Side-chain swaps in a nanobody against a biotin carboxyl carrier protein

The target is the biotin carboxyl carrier protein subunit of a Micrococcales acetyl-CoA carboxylase: LRPLSRRGRMQRRLAERERASGPSQPEGRAPMPGSIVAVHVADGDVVHAGDPLVSIEAMKMEHPVLAPHDGTVHLLVALGDQVRRDQPVARVSEQETA

The starting nanobody binder, numbered sequentially along its chain, is: DVQLVESGGGSVQAGGSLRLSCAASGRTDSSYSIAWFRQAPGKEREFVVAILLSLGHTSYADSVKGRFTISVDNAKDTVYLQMNSLKPEDTAVYYCAARRGWSRDSGTYDYWGLGTQVTVSS

Computed backbone of the complex, before any changes:
Amino acid sequence: LRPLSRRGRMQRRLAERERASGPSQPEGRAPMPGSIVAVHVADGDVVHAGDPLVSIEAMKMEHPVLAPHDGTVHLLVALGDQVRRDQPVARVSEQETA
Amino acid sequence: DVQLVESGGGSVQAGGSLRLSCAASGRTDSSYSIAWFRQAPGKEREFVVAILLSLGHTSYADSVKGRFTISVDNAKDTVYLQMNSLKPEDTAVYYCAARRGWSRDSGTYDYWGLGTQVTVSS
Repeated sequence: LRPLSRRGRMQRRLAERERASGPSQPEGRAPMPGSIVAVHVADGDVVHAGDPLVSIEAMKMEHPVLAPHDGTVHLLVALGDQVRRDQPVARVSEQETA
Repeated sequence: DVQLVESGGGSVQAGGSLRLSCAASGRTDSSYSIAWFRQAPGKEREFVVAILLSLGHTSYADSVKGRFTISVDNAKDTVYLQMNSLKPEDTAVYYCAARRGWSRDSGTYDYWGLGTQVTVSS
């Protein structure tokens, strides 16, 4: 058994990102630190670009995180979680038909 | 339970306008989306527009952008759909629907009105 080298793991990750291409980021990310105060979709839901995923309360204002493209939602946070700037809150992946 | 009653449908010539109303009763709160869907004979039910009440976030089907506007009168628990520049292709039964959270998929909506007919003649 030979483990992949550091370079080999990086190249594999890059190839995986290219295969999932479309928008360069499959994740909805927190634009600022705050609390998750609403979850608008369920894990496994199909969404379209621009659909609201969650809302973050920061500076006494509610900020939605919107889907970057069409796809299937995989939530990474729950109601009440504290999040940091740029923390992924949901992954939206295109579902490939088998 | 939420009950939805549509009104304002009718017949109009192409280029005309109509305003549909959806009166909501029962226990809605700001976590709900209110949406309009439409269905023409022989076609699948189609998303028109939705609003997520907590955010005021709206999304329109491409076929109606710039012509249709959704609005809310919280004092009357009523959602309006202003339909301008109507085309024969807009002919359909229009349904008001509600669900908690957000979706464009009609199959995920829990509450439905009975619909109101809109007919646009050339």

All structures and binding effects here are computed, not measured.

1. Problem: Can the mutant with binder Thr108 to Asn, in CDR3, out-bind the starting design in prediction? Solution: Yes, it can. Neither side chain touches the target steadily here, so contacts do not explain the gain. This mutant becomes the working design.

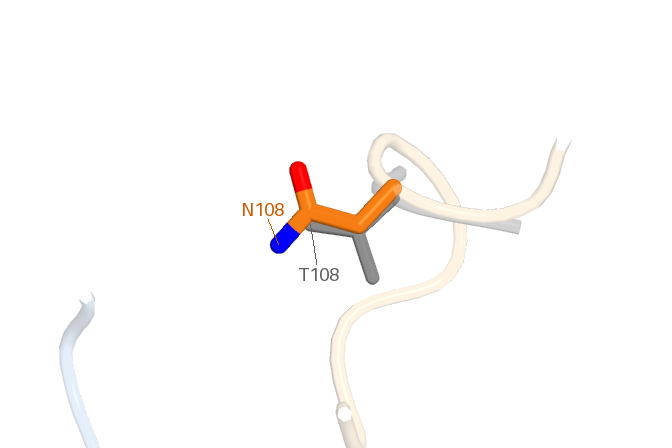
Thr108 to Asn, with no target residue near enough to draw; close-ups show old side chains gray, new ones orange and target residues blue. In every panel, a dashed line is a polar contact in that particular model; only those that persist from model to model count as bonds in the text.

2. Problem: Would you expect binder Leu55 to Lys, in CDR2, to loosen the modelled hold? Solution: Yes, it loosens greatly. Leucine rests against target His40, Glu62 and Pro64, while the mutant has no reliable placement. A charged tip probably suits this spot poorly, despite the nearby glutamate. Leucine stays.

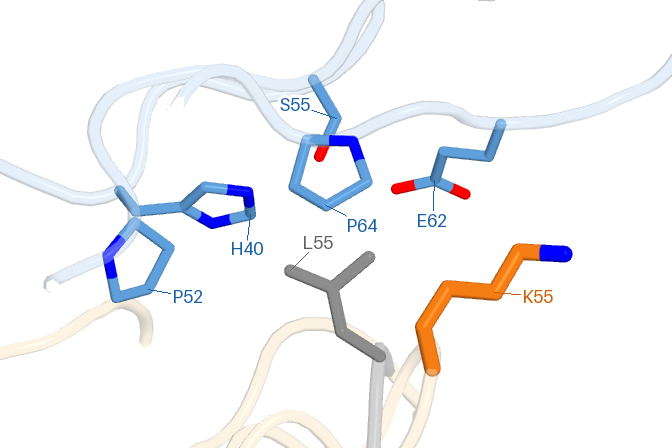
Leu55 to Lys, with target His40, Pro52, Glu62 and Pro64.

3. Problem: Tell me whether binder Ser54 to Asp (CDR2) with Gly101 to Thr (CDR3) affects predicted binding. Solution: It seems to: binding weakens sharply. Both original residues only graze target His40, and the mutant cannot be placed with confidence. Either swap could be responsible, and both are dropped.

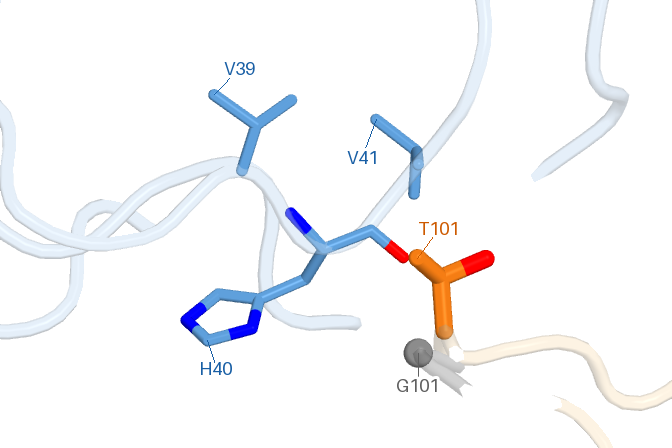
Gly101 to Thr, with target Val39, His40 and Val41.

4. Problem: Can the mutant with binder Leu52 to Arg, in CDR2, out-bind the working design in prediction? Solution: No, it falls far short. Leucine lies against target loop residues His40 and Pro52; with arginine, the binding arrangement is uncertain. Burying a charge against those rings is probably costly. Leucine remains.

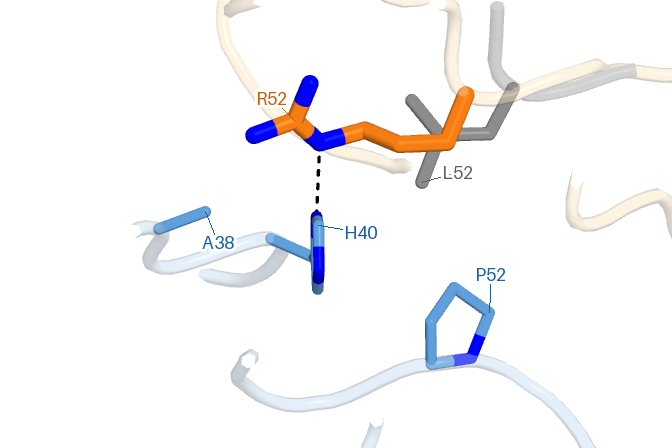
Leu52 to Arg, with target Ala38, His40 and Pro52.

5. Problem: Would you expect binder Leu52 to Met to loosen the modelled hold? Solution: Yes, it loosens. Methionine keeps target His40 but loses target Pro52. Binder Leu55 also leaves target Glu62, although binder His57 gains a hydrogen bond to target Asp51. Leucine's branched shape seems to matter beyond its greasiness, and it stays.

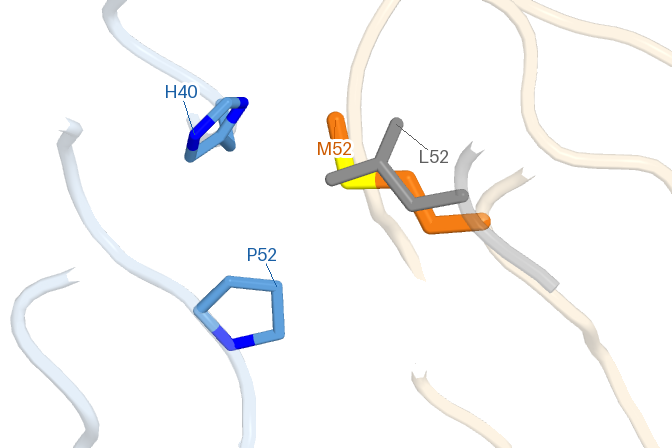
Leu52 to Met, with target His40 and Pro52.

6. Problem: Tell me whether binder Leu55 to Phe affects predicted binding. Solution: It seems to: binding weakens greatly. The ring keeps target Pro64 but gives up leucine's contacts with target His40 and Glu62. Though nonpolar, it may be too bulky and rigid here. The swap is discarded.

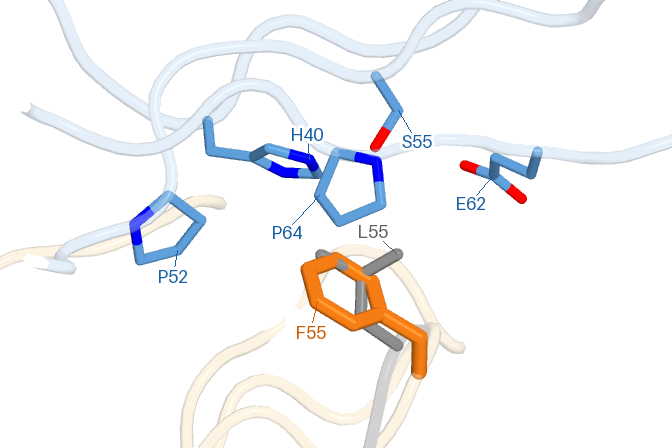
Leu55 to Phe, with target His40, Glu62 and Pro64.

7. Problem: Can the mutant with binder Leu52 to Gln out-bind the working design in prediction? Solution: No, it falls well behind, with no dependable placement. Leucine's contact with target His40 and Pro52 apparently tolerates even an uncharged amide poorly. Leucine is kept.

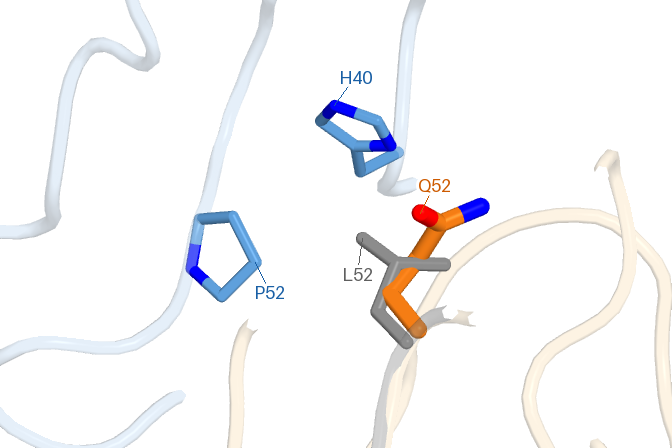
Leu52 to Gln, with target His40 and Pro52.

8. Problem: Would you expect binder Trp102 to Leu, in CDR3, to loosen the modelled hold? Solution: Yes, severely. Tryptophan lies against target His40, Val41, Asp51 and Pro52, hydrogen-bonds to Asp51, and pairs backbones with His40. The mutant's position is unresolved, plausibly because leucine lacks both the broad ring and its hydrogen-bond donor. Tryptophan stays.

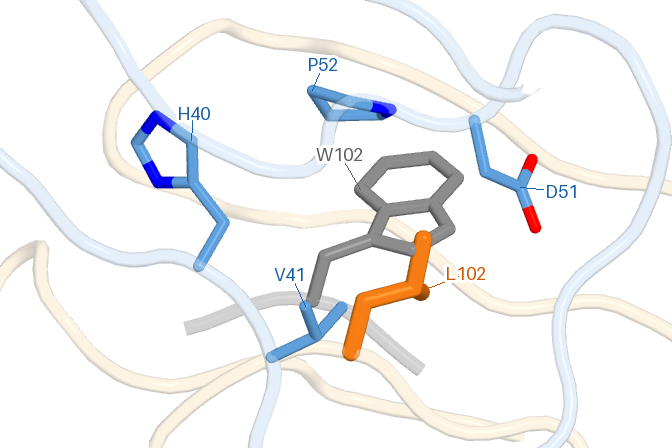
Trp102 to Leu, with target His40, Val41, Asp51 and Pro52.

9. Problem: Tell me whether binder Leu55 to Arg affects predicted binding. Solution: It seems to: binding drops steeply, and no trustworthy arrangement emerges. Together with lysine and phenylalanine, this suggests that the surface formed by target His40, Glu62 and Pro64 prefers a compact nonpolar partner. Leucine remains.

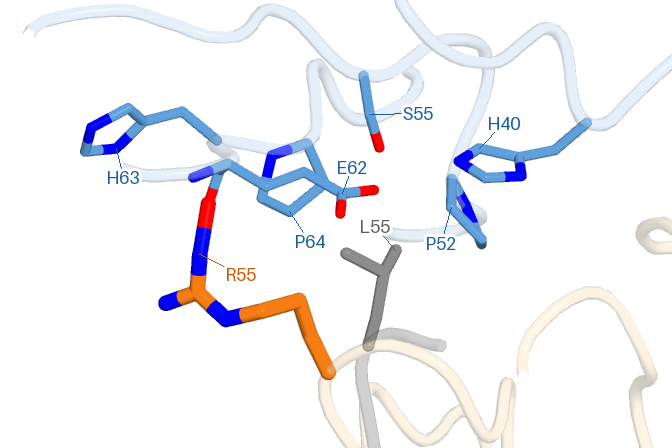
Leu55 to Arg, with target His40, Glu62 and Pro64.

10. Problem: Can the mutant with binder Leu52 to Asn out-bind the working design in prediction? Solution: No, it falls far short and cannot be reliably positioned. Asparagine roughly resembles leucine in shape, so its polarity is the likely difficulty beside target His40 and Pro52. The swap is dropped.

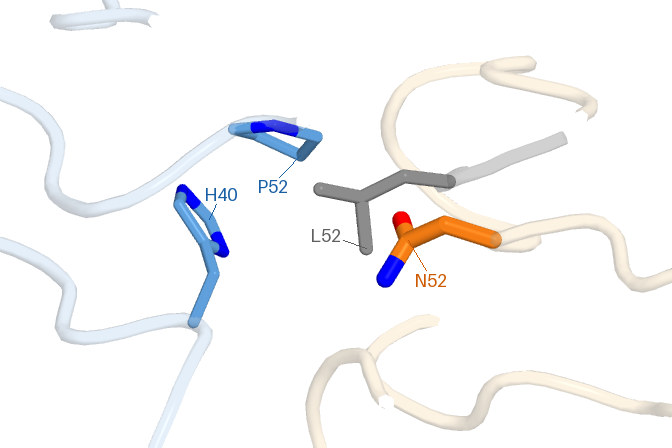
Leu52 to Asn, with target His40 and Pro52.

11. Problem: Would you expect binder Ile34 to Val, in CDR1, to loosen the modelled hold? Solution: No, the hold is about the same. Neither residue makes lasting contact with the target, so trimming one carbon probably matters little. The working design keeps isoleucine.

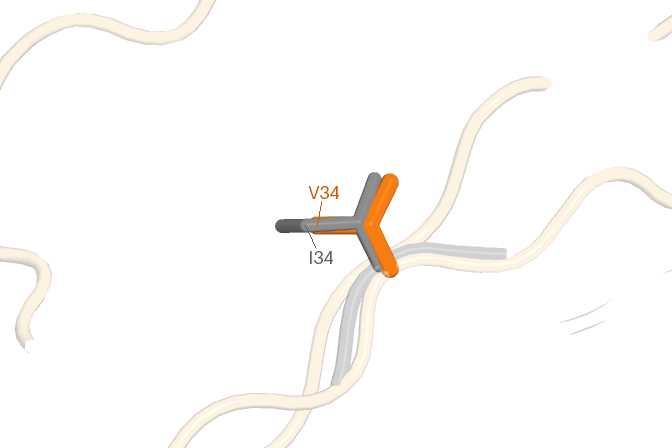
Ile34 to Val, with no target residue near enough to draw.

12. Problem: Tell me whether binder His57 to Phe, in CDR2, affects predicted binding. Solution: It seems to: binding improves. Histidine hydrogen-bonds to the backbone of target Gly50 and touches target Pro52 and Leu66. Phenylalanine instead lies along target Gly50, Asp51 and Pro52, while binder Arg104 gains a salt bridge to target Asp51. Together these apparently outweigh the lost hydrogen bond. Phe57 joins the working design.

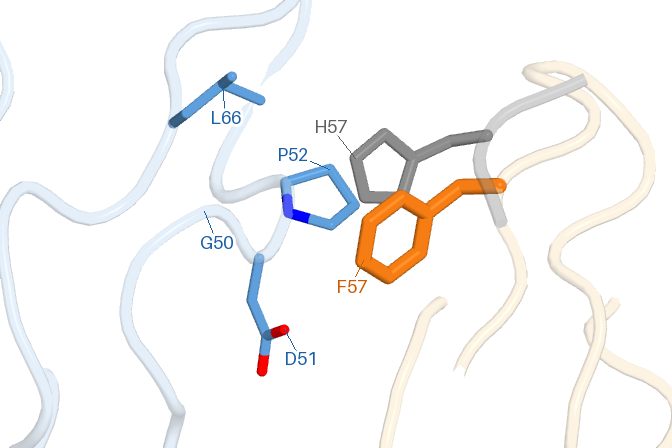
His57 to Phe, with target Gly50, Asp51, Pro52 and Leu66.

13. Problem: Can the mutant with binder Leu55 to Phe and Trp102 to Tyr out-bind the working design in prediction? Solution: No, it falls far short. Its placement is uncertain, leaving in doubt leucine's contacts around target His40 and tryptophan's hydrogen bond to target Asp51. Phe55 is already harmful alone, so tyrosine's share is unknown. Neither is kept.

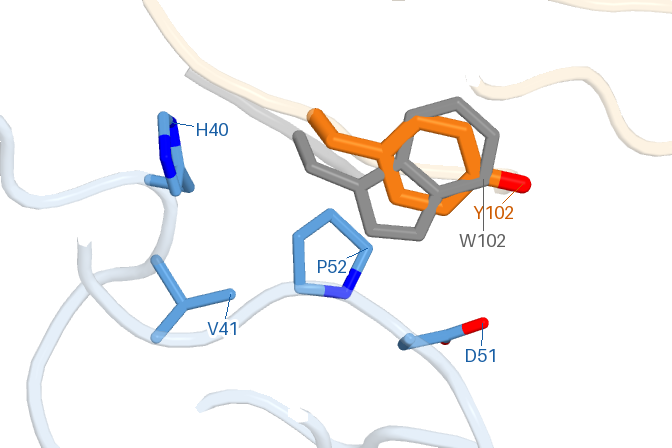
Trp102 to Tyr, with target His40, Val41, Asp51 and Pro52.

14. Problem: Would you expect binder Gly101 to Tyr to loosen the modelled hold? Solution: Yes, greatly. Where glycine just brushes target His40, tyrosine presses against target Val39, His40 and Val41. However, binder Leu55 loses target Glu62, and binder Arg104 loses its salt bridge to target Asp51. The large ring may displace its neighbours. Glycine stays.

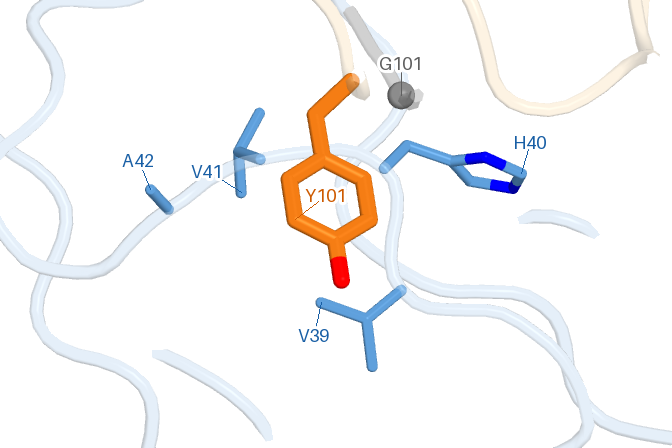
Gly101 to Tyr, with target Val39, His40 and Val41.

15. Problem: Tell me whether binder Asn108 to Tyr affects predicted binding. Solution: It seems to: binding weakens sharply. In the current working design, asparagine hydrogen-bonds to target Asp45, a strand residue that tyrosine only skims. A small amide probably fits that carboxylate better than a bulky ring does. Asparagine remains.

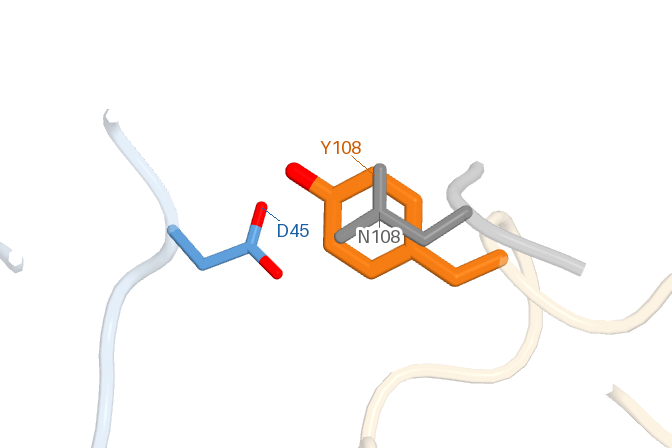
Asn108 to Tyr, with target Asp45.

16. Problem: Can the mutant with binder Ser54 to Arg and Gly101 to Gln out-bind the working design in prediction? Solution: Yes, it can. Serine only grazes target His40 and Glu62, whereas arginine lies against target strand residues Ala38 and Glu62 and salt-bridges to the latter. Glutamine goes beyond glycine's faint touch, resting on target His40 and Val41 and hydrogen-bonding to the backbone of target Val39 and Val41. Binder Leu52 and Trp102 lose target Pro52, and binder Leu55 loses target Glu62. Both swaps are carried forward, though this mutant cannot divide the credit.

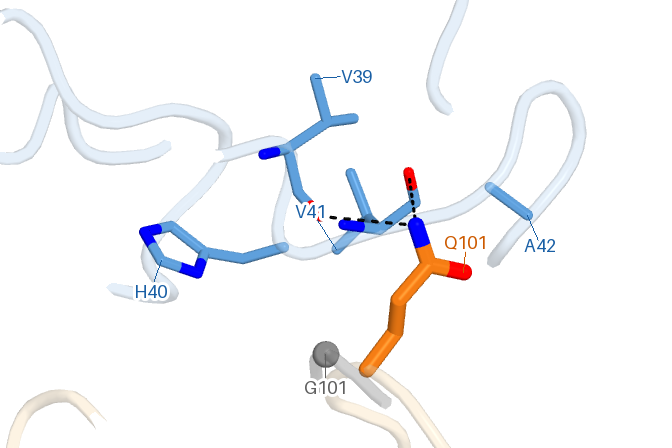
Gly101 to Gln, with target Val39, His40 and Val41.

17. Problem: Would you expect binder Leu52 to Thr with Asp105 to Gly (CDR3) to loosen the modelled hold? Solution: Yes, greatly, and no convincing placement is found. Leucine touches target His40, while aspartate has no stable target contact. The other position 52 mutants cast suspicion on threonine, but glycine could also unsettle CDR3. Both are dropped.

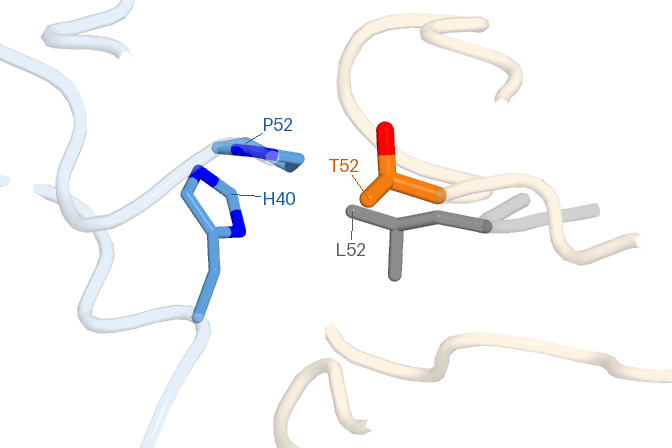
Leu52 to Thr, with target His40 and Pro52.

18. Problem: Tell me whether binder Arg54 to Asn affects predicted binding. Solution: It seems to: binding weakens. Asparagine merely brushes target His40, giving up target Ala38 and the salt bridge to target Glu62. Arginine's reach and positive charge both appear useful, and it stays.

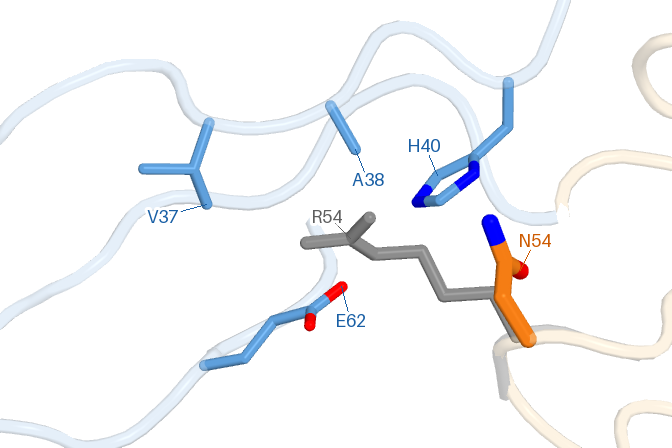
Arg54 to Asn, with target Ala38, His40 and Glu62.

19. Problem: Can the mutant with binder Gln101 to Gly out-bind the working design in prediction? Solution: No, it falls short. The hydrogen bonds to the backbone of target Val39 and Val41 vanish, as does binder Arg99's salt bridge to target Asp45. Binder Leu52 and Trp102 regain target Pro52, and binder Leu55 regains target Glu62, apparently without compensating. Glutamine thus contributes in its own right and is kept.

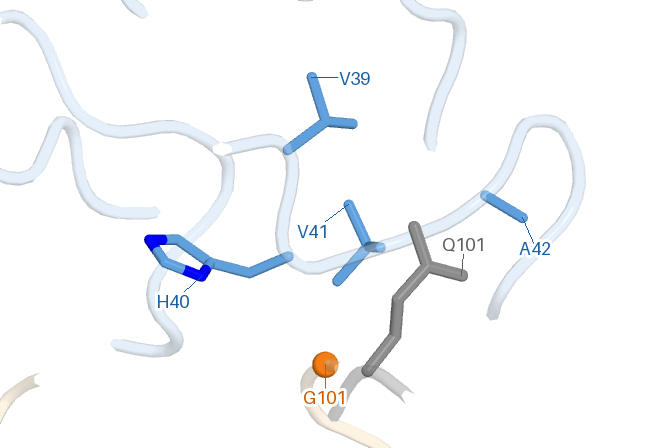
Gln101 to Gly, with target Val39, His40 and Val41.

The best design overall carries Ser54 to Arg, His57 to Phe, Gly101 to Gln and Thr108 to Asn, and is predicted to bind far better than the start, with a confidently modelled interface: DVQLVESGGGSVQAGGSLRLSCAASGRTDSSYSIAWFRQAPGKEREFVVAILLRLGFTSYADSVKGRFTISVDNAKDTVYLQMNSLKPEDTAVYYCAARRQWSRDSGNYDYWGLGTQVTVSS

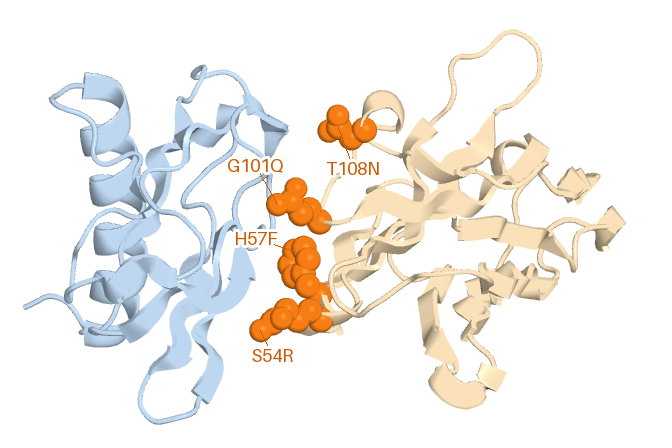
The final complex, with the target pale blue, the binder pale orange and side chains that differ from the start as orange spheres.

Against this target, the predictions favor nonpolar cover around its His40 and Pro52, supplied by leucines at binder positions 52 and 55 and phenylalanine at 57. They favor tryptophan at binder 102, which pairs backbones with target His40 and hydrogen-bonds to target Asp51. Around these, glutamine at binder 101 meets the target backbone at Val39 and Val41, and binder arginines 54, 99 and 104 pair with target Glu62, Asp45 and Asp51, respectively, though only Arg54 is tested by a swap. Asparagine is preferred at binder 108, for reasons the contacts only partly reveal.

On the binder, the predictions argue against polar or charged residues or methionine at 52, positive charges or phenylalanine at 55, tyrosine at 101 or 108, and smaller replacements for Arg54, Gln101 or Trp102.